Interviewer: The target is NirD, the small subunit of nitrite reductase from an unclassified Neptuniibacter: MTTIDSNAEWIDLCSKNDLIPHSGVAAMHEGQQIALFYIPEYENEIFAVGNNDPFSGSNVLSRGLIGDLQGEPMVASPLYKQHFSLSSGACIEEPDVSVPVWPARFVDDQVQIML

The starting design is a 65-residue minibinder: SERDELINEVGEEVKKYVKENPVKNSAAGIKKAVDEFLKQHPEIEAKGYLTPAAAFFFRRALAQQ

Where do they meet?

Designer: The site combines target strand residues, including Trp10, Arg105 and Met114, with loops around Glu43, Ser87 and Pro95 to Pro103. The binder lays helix 4 across it, with helices 1 and 2 also making contact. All structures and binding effects discussed here are computed predictions, not measurements.

Interviewer: The first trial is Gln65Tyr. What does that position touch?

Designer: Gln65, the binder's terminal residue, has no lasting contact with the target. With tyrosine there, computed binding goes down. The ring finds no steady partner either, so the contacts don't explain the drop.

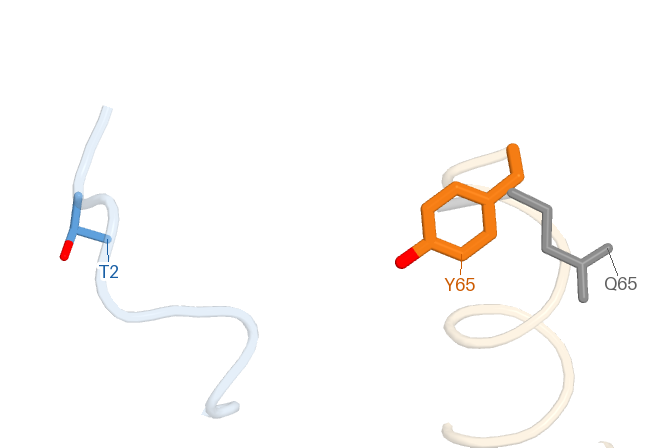
Gln65Tyr, with the old side chain in gray, the new one in orange and target Thr2 in blue. The close-ups each come from a single predicted structure, whose polar contacts are dashed; some don't hold up in repeat predictions, and the text doesn't count them.

Interviewer: What about Phe56Pro, in helix 4?

Designer: Phe56 rests against target Ala8, Trp102, Pro103, Met114 and Leu115. The variant is predicted to bind much more weakly and has no reliable placement on the target. Proline probably both empties a hydrophobic patch and disturbs the helix.

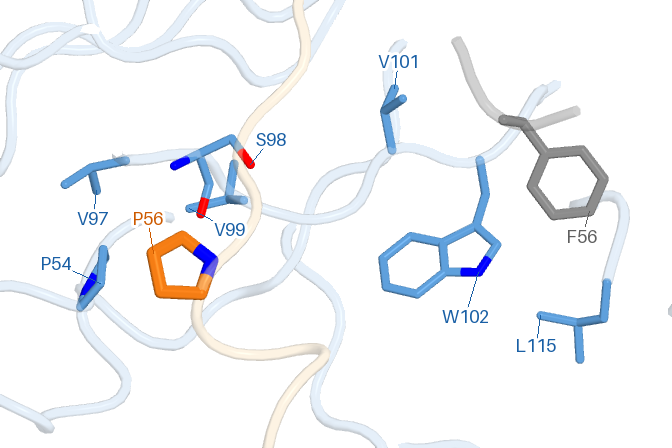
Phe56Pro overlaid on the earlier design's pose, with target Val101, Trp102 and Leu115.

Interviewer: How does Ile7Trp fare?

Designer: Ile7, in helix 1, sits against target Trp10 and Met114. Computed binding goes down sharply, and the binder's position becomes uncertain. The indole may be too bulky for a space that suits isoleucine.

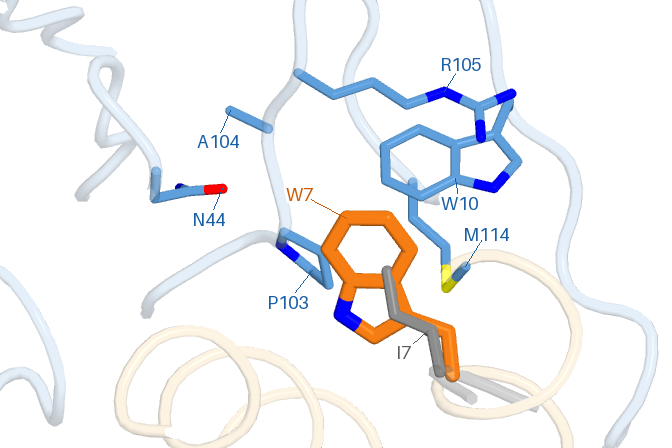
Ile7Trp with target Trp10, Pro103, Arg105 and Met114.

Interviewer: And Asp4Leu, on the same helix?

Designer: Asp4 forms a hydrogen bond with target Trp10 and a salt bridge with target Arg105. This design is predicted to bind far more weakly, with no convincing docked arrangement. Leucine's side chain can make neither interaction, which likely accounts for the loss.

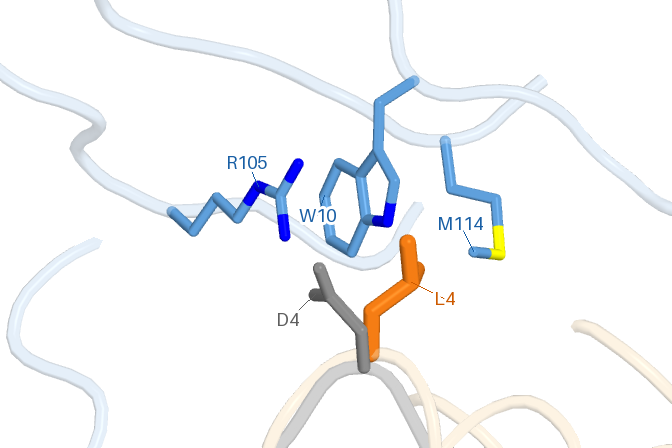
Asp4Leu overlaid on the earlier design's pose, with target Trp10, Arg105 and Met114.

Interviewer: What happens with Gln64Pro?

Designer: Gln64, at the end of helix 4, leans on target Ile4. Computed binding goes down steeply, leaving the complex poorly defined. Proline lacks the backbone hydrogen that helices use for bonding, so it may fray this end as well as remove the contact.

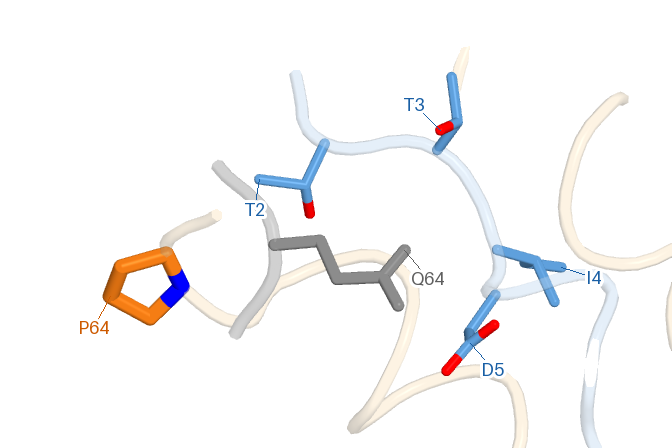
Gln64Pro with target Thr2, Thr3, Ile4 and Asp5.

Interviewer: The next trial pairs Pro52Leu with Ala61Glu. Where are they?

Designer: Both lie in helix 4, where Pro52 meets target Ser87 and Ala61 grazes target Ile4. The double variant is predicted to bind much more weakly and cannot be placed with confidence. Leucine might fit poorly, or the new charge might be unwelcome, but this trial cannot separate the two.

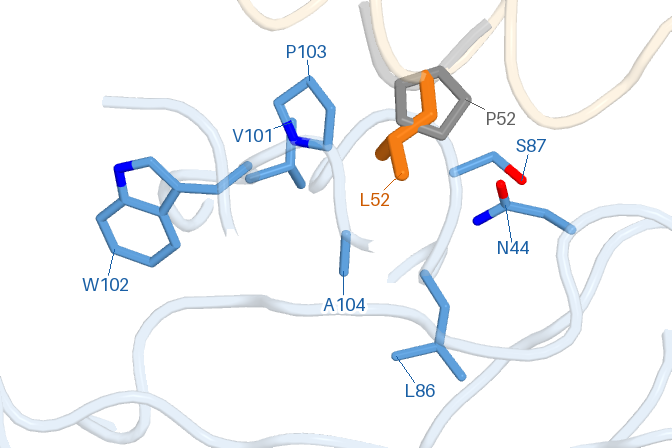
Pro52Leu with target Leu86, Ser87, Val101 and Trp102.

Interviewer: What does Glu12Leu do?

Designer: Glu12, in helix 1, only brushes target Asn7. Computed binding goes down a long way, and no dependable pose emerges. So faint a contact doesn't explain so large an effect.

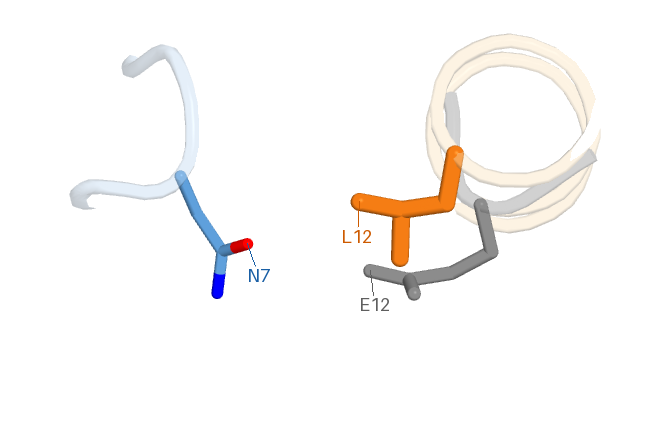
Glu12Leu overlaid on the earlier design's pose, with target Asn7.

Interviewer: Lys31Glu reverses a charge in helix 2. What follows?

Designer: Lys31 lies against target Ala90. With glutamate, the design is predicted to bind far more weakly, and its docking is unresolved. Repulsion from acidic target residues, such as nearby Glu72, is a plausible cause.

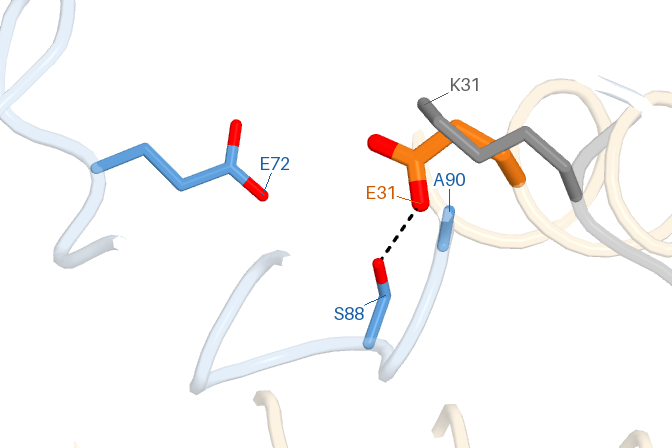
Lys31Glu with target Glu72, Ser88 and Ala90.

Interviewer: And Ala28Phe?

Designer: Ala28, also in helix 2, shares a backbone-to-backbone hydrogen bond with target Pro95. Computed binding goes down heavily, with no clear bound arrangement. Such a bond requires the chains to approach closely, which a large ring may prevent.

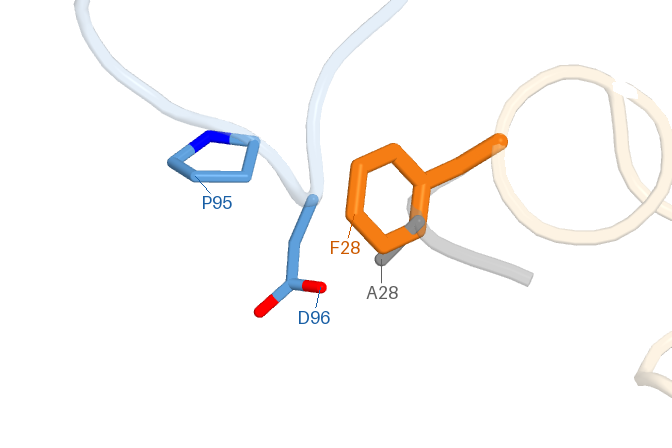
Ala28Phe overlaid on the earlier design's pose, with target Pro95 and Asp96.

Interviewer: Back in helix 4, what comes of Arg59Tyr?

Designer: Arg59 hydrogen-bonds to the target's Ser98 and Val99 backbone while resting on its Pro100. The tyrosine variant is predicted to bind much more weakly, and where it sits is unclear. A rigid ring probably cannot reproduce arginine's flexible reach and spread of hydrogen-bond donors.

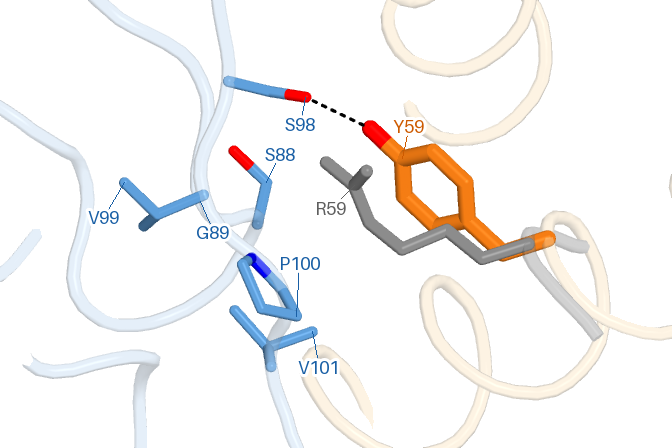
Arg59Tyr with target Ser98, Val99 and Pro100.

Interviewer: What about Ala27Val together with Ala53Phe?

Designer: Ala27, in helix 2, nestles against target Asp96, Val97 and Ser98, while Ala53, in helix 4, just reaches target Pro103. Computed binding goes down sharply, and the complex has no trustworthy geometry. Both changes add bulk, so crowding is plausible at either position or both.

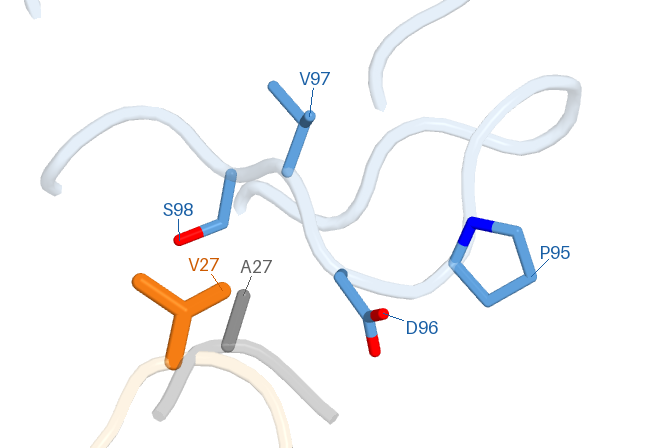
Ala27Val with target Pro95, Asp96, Val97 and Ser98.

Interviewer: How do Lys15Tyr and Arg60Asn fare as a pair?

Designer: Lys15, in helix 1, has no regular target partner, and Arg60, in helix 4, contacts target Ala8. The variant is predicted to bind more weakly. Tyr15 now rests on target Ile4, while Asn60 keeps no steady contact. Shortening residue 60 may cost more than the tyrosine adds, though neither change is tested alone.

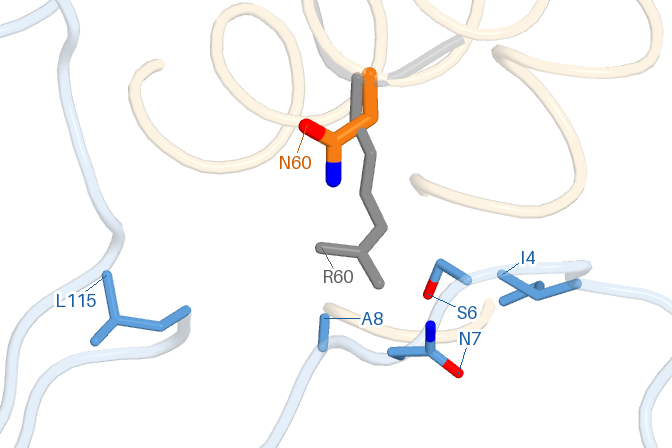
Arg60Asn with target Ile4, Asn7, Ala8 and Leu115.

Interviewer: What is the result of Arg59His?

Designer: This replaces the arginine that engages the target loop from Ser98 to Pro100. Computed binding goes down greatly, without a well-defined pose. Histidine can form hydrogen bonds, as tyrosine can, so the two trials suggest that arginine's shape, charge or both matter here.

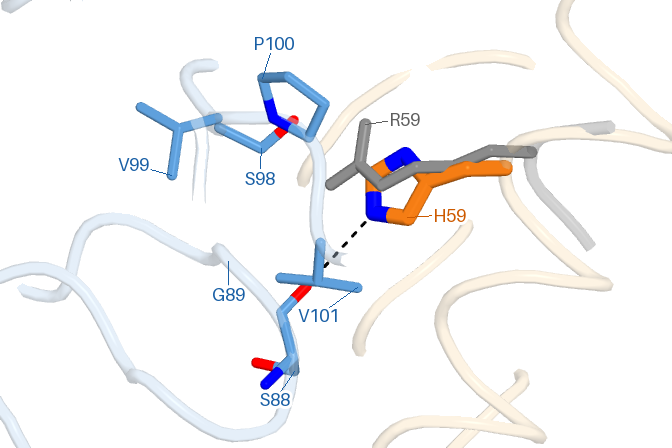
Arg59His with target Ser98, Val99 and Pro100.

Interviewer: And Phe57Leu?

Designer: Phe57, in helix 4, lies on target Ala8 and Met114. With leucine, the binder is predicted to bind far more weakly, and its placement is doubtful. Hydrophobicity alone seems insufficient, perhaps because the ring's size and flat face matter. The starting design is still the running best.

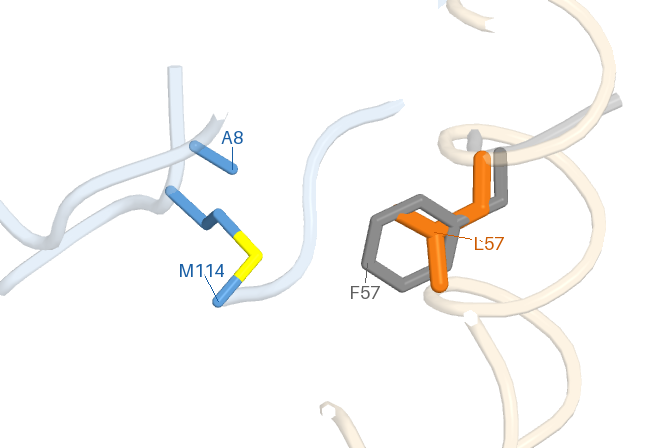
Phe57Leu with target Ala8 and Met114.

Interviewer: What happens when Gly48Pro accompanies Thr51Ile?

Designer: Both sit early in helix 4, with Gly48 skimming target Glu43 and Thr51 against target Ser87. Computed binding goes up, and both changes enter the running best. The new residues keep those same partners, so the contacts offer little explanation. Proline may stiffen the start of the helix, and isoleucine may supply more nonpolar surface, but neither can be credited separately.

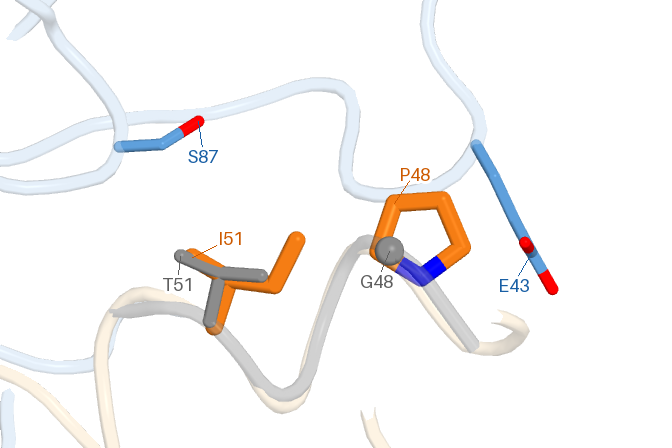
Thr51Ile and Gly48Pro with target Glu43 and Ser87.

Interviewer: On that background, what does Pro52Gln do?

Designer: Pro52 sits against target Ser87. The variant is predicted to bind much more tightly and becomes the running best. Gln52 hydrogen-bonds to the backbones of target Ala48, Leu86 and Trp102, and fits against target Ser87, Val101 and Trp102. Elsewhere, binder Arg3 gains a hydrogen bond to target Asn44, binder Asp4 settles against target Arg105, and binder Pro48 meets target Tyr42.

Glutamine's amide both donates and accepts hydrogen bonds, so it probably satisfies backbone groups that proline cannot. The leucine tried earlier, alongside Ala61Glu, also lacks that ability.

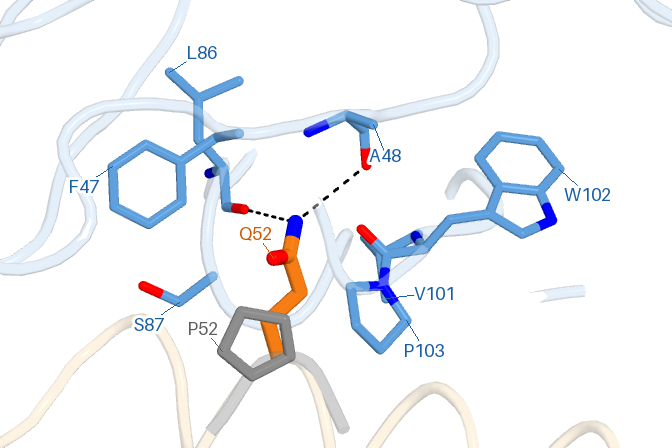
Pro52Gln with target Ala48, Leu86, Ser87, Val101 and Trp102.

Interviewer: How about Ile51Trp with Phe57Ile?

Designer: In the running best, Ile51 contacts target Ser87 and Phe57 contacts target Met114. Computed binding goes down steeply, and no reliable complex emerges, so neither change is kept. Losing the ring at 57 could be enough, judging by Phe57Leu, though tryptophan may also crowd the target loop.

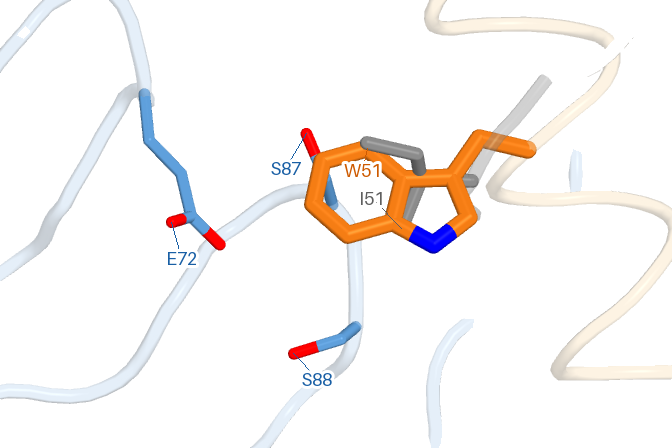
Ile51Trp with target Glu72, Ser87 and Ser88.

Interviewer: What comes of Val34Leu?

Designer: Val34, in helix 2, has no persistent target contact. The leucine variant is predicted to bind more tightly and takes over as the running best. Leu34 only grazes target Ser88, and binder Gln52 loses its hydrogen bond to the target's Trp102 backbone, so the contacts don't readily explain the gain. Better packing within the binder is one possibility.

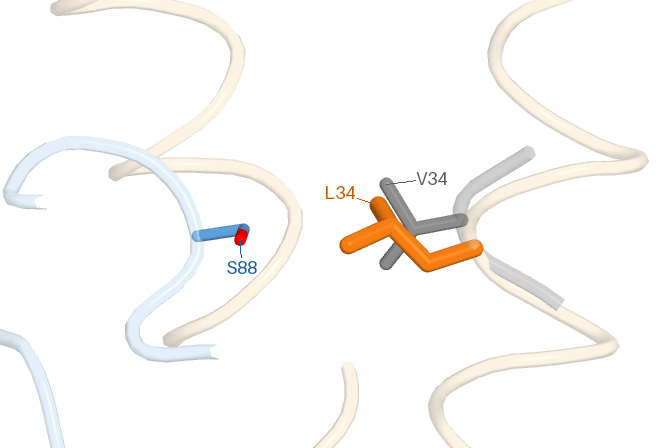
Val34Leu with target Ser88.

Interviewer: Which design is best overall?

Designer: The one carrying Val34Leu, Gly48Pro, Thr51Ile and Pro52Gln. It is predicted to bind much more tightly than the start, with a confidently modelled interface. Its sequence is: SERDELINEVGEEVKKYVKENPVKNSAAGIKKALDEFLKQHPEIEAKPYLIQAAAFFFRRALAQQ

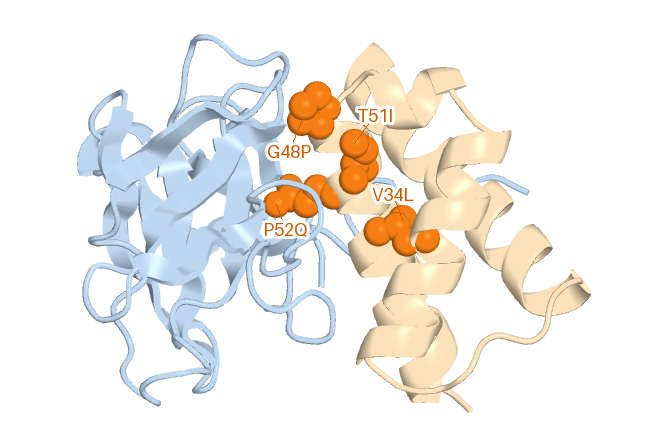
The whole final complex, with the target in pale blue, the binder in pale orange and side chains that differ from the start as orange spheres.

Interviewer: So what does this target want from a binder?

Designer: The predictions favor a helix 4 that combines polar and aromatic side chains. Glutamine at 52 bonds to the backbones of target Ala48 and Leu86, and arginine at 59 engages target Ser98 and Pro100. Phenylalanine at 56 covers the target's Val101 to Pro103, Met114 and Leu115, while another at 57 also meets that methionine. Proline at 48 and isoleucine at 51 are favored as a pair.

On helix 1, they favor aspartate at 4 opposite target Arg105 and a medium-sized hydrophobic residue at 7 against target Trp10. On helix 2, they favor leucine at 34, lysine over glutamate at 31, and a small residue at 28 and possibly 27. In the final model, binder Lys47 and Arg60 also form salt bridges with target Glu43 and Glu9, respectively.

They argue against proline at 56 or 64, large rings at 7 or 28, and replacing the binder's Asp4, Phe57 or Arg59. Even lightly engaged positions deserve care, since computed binding goes down sharply with Glu12Leu.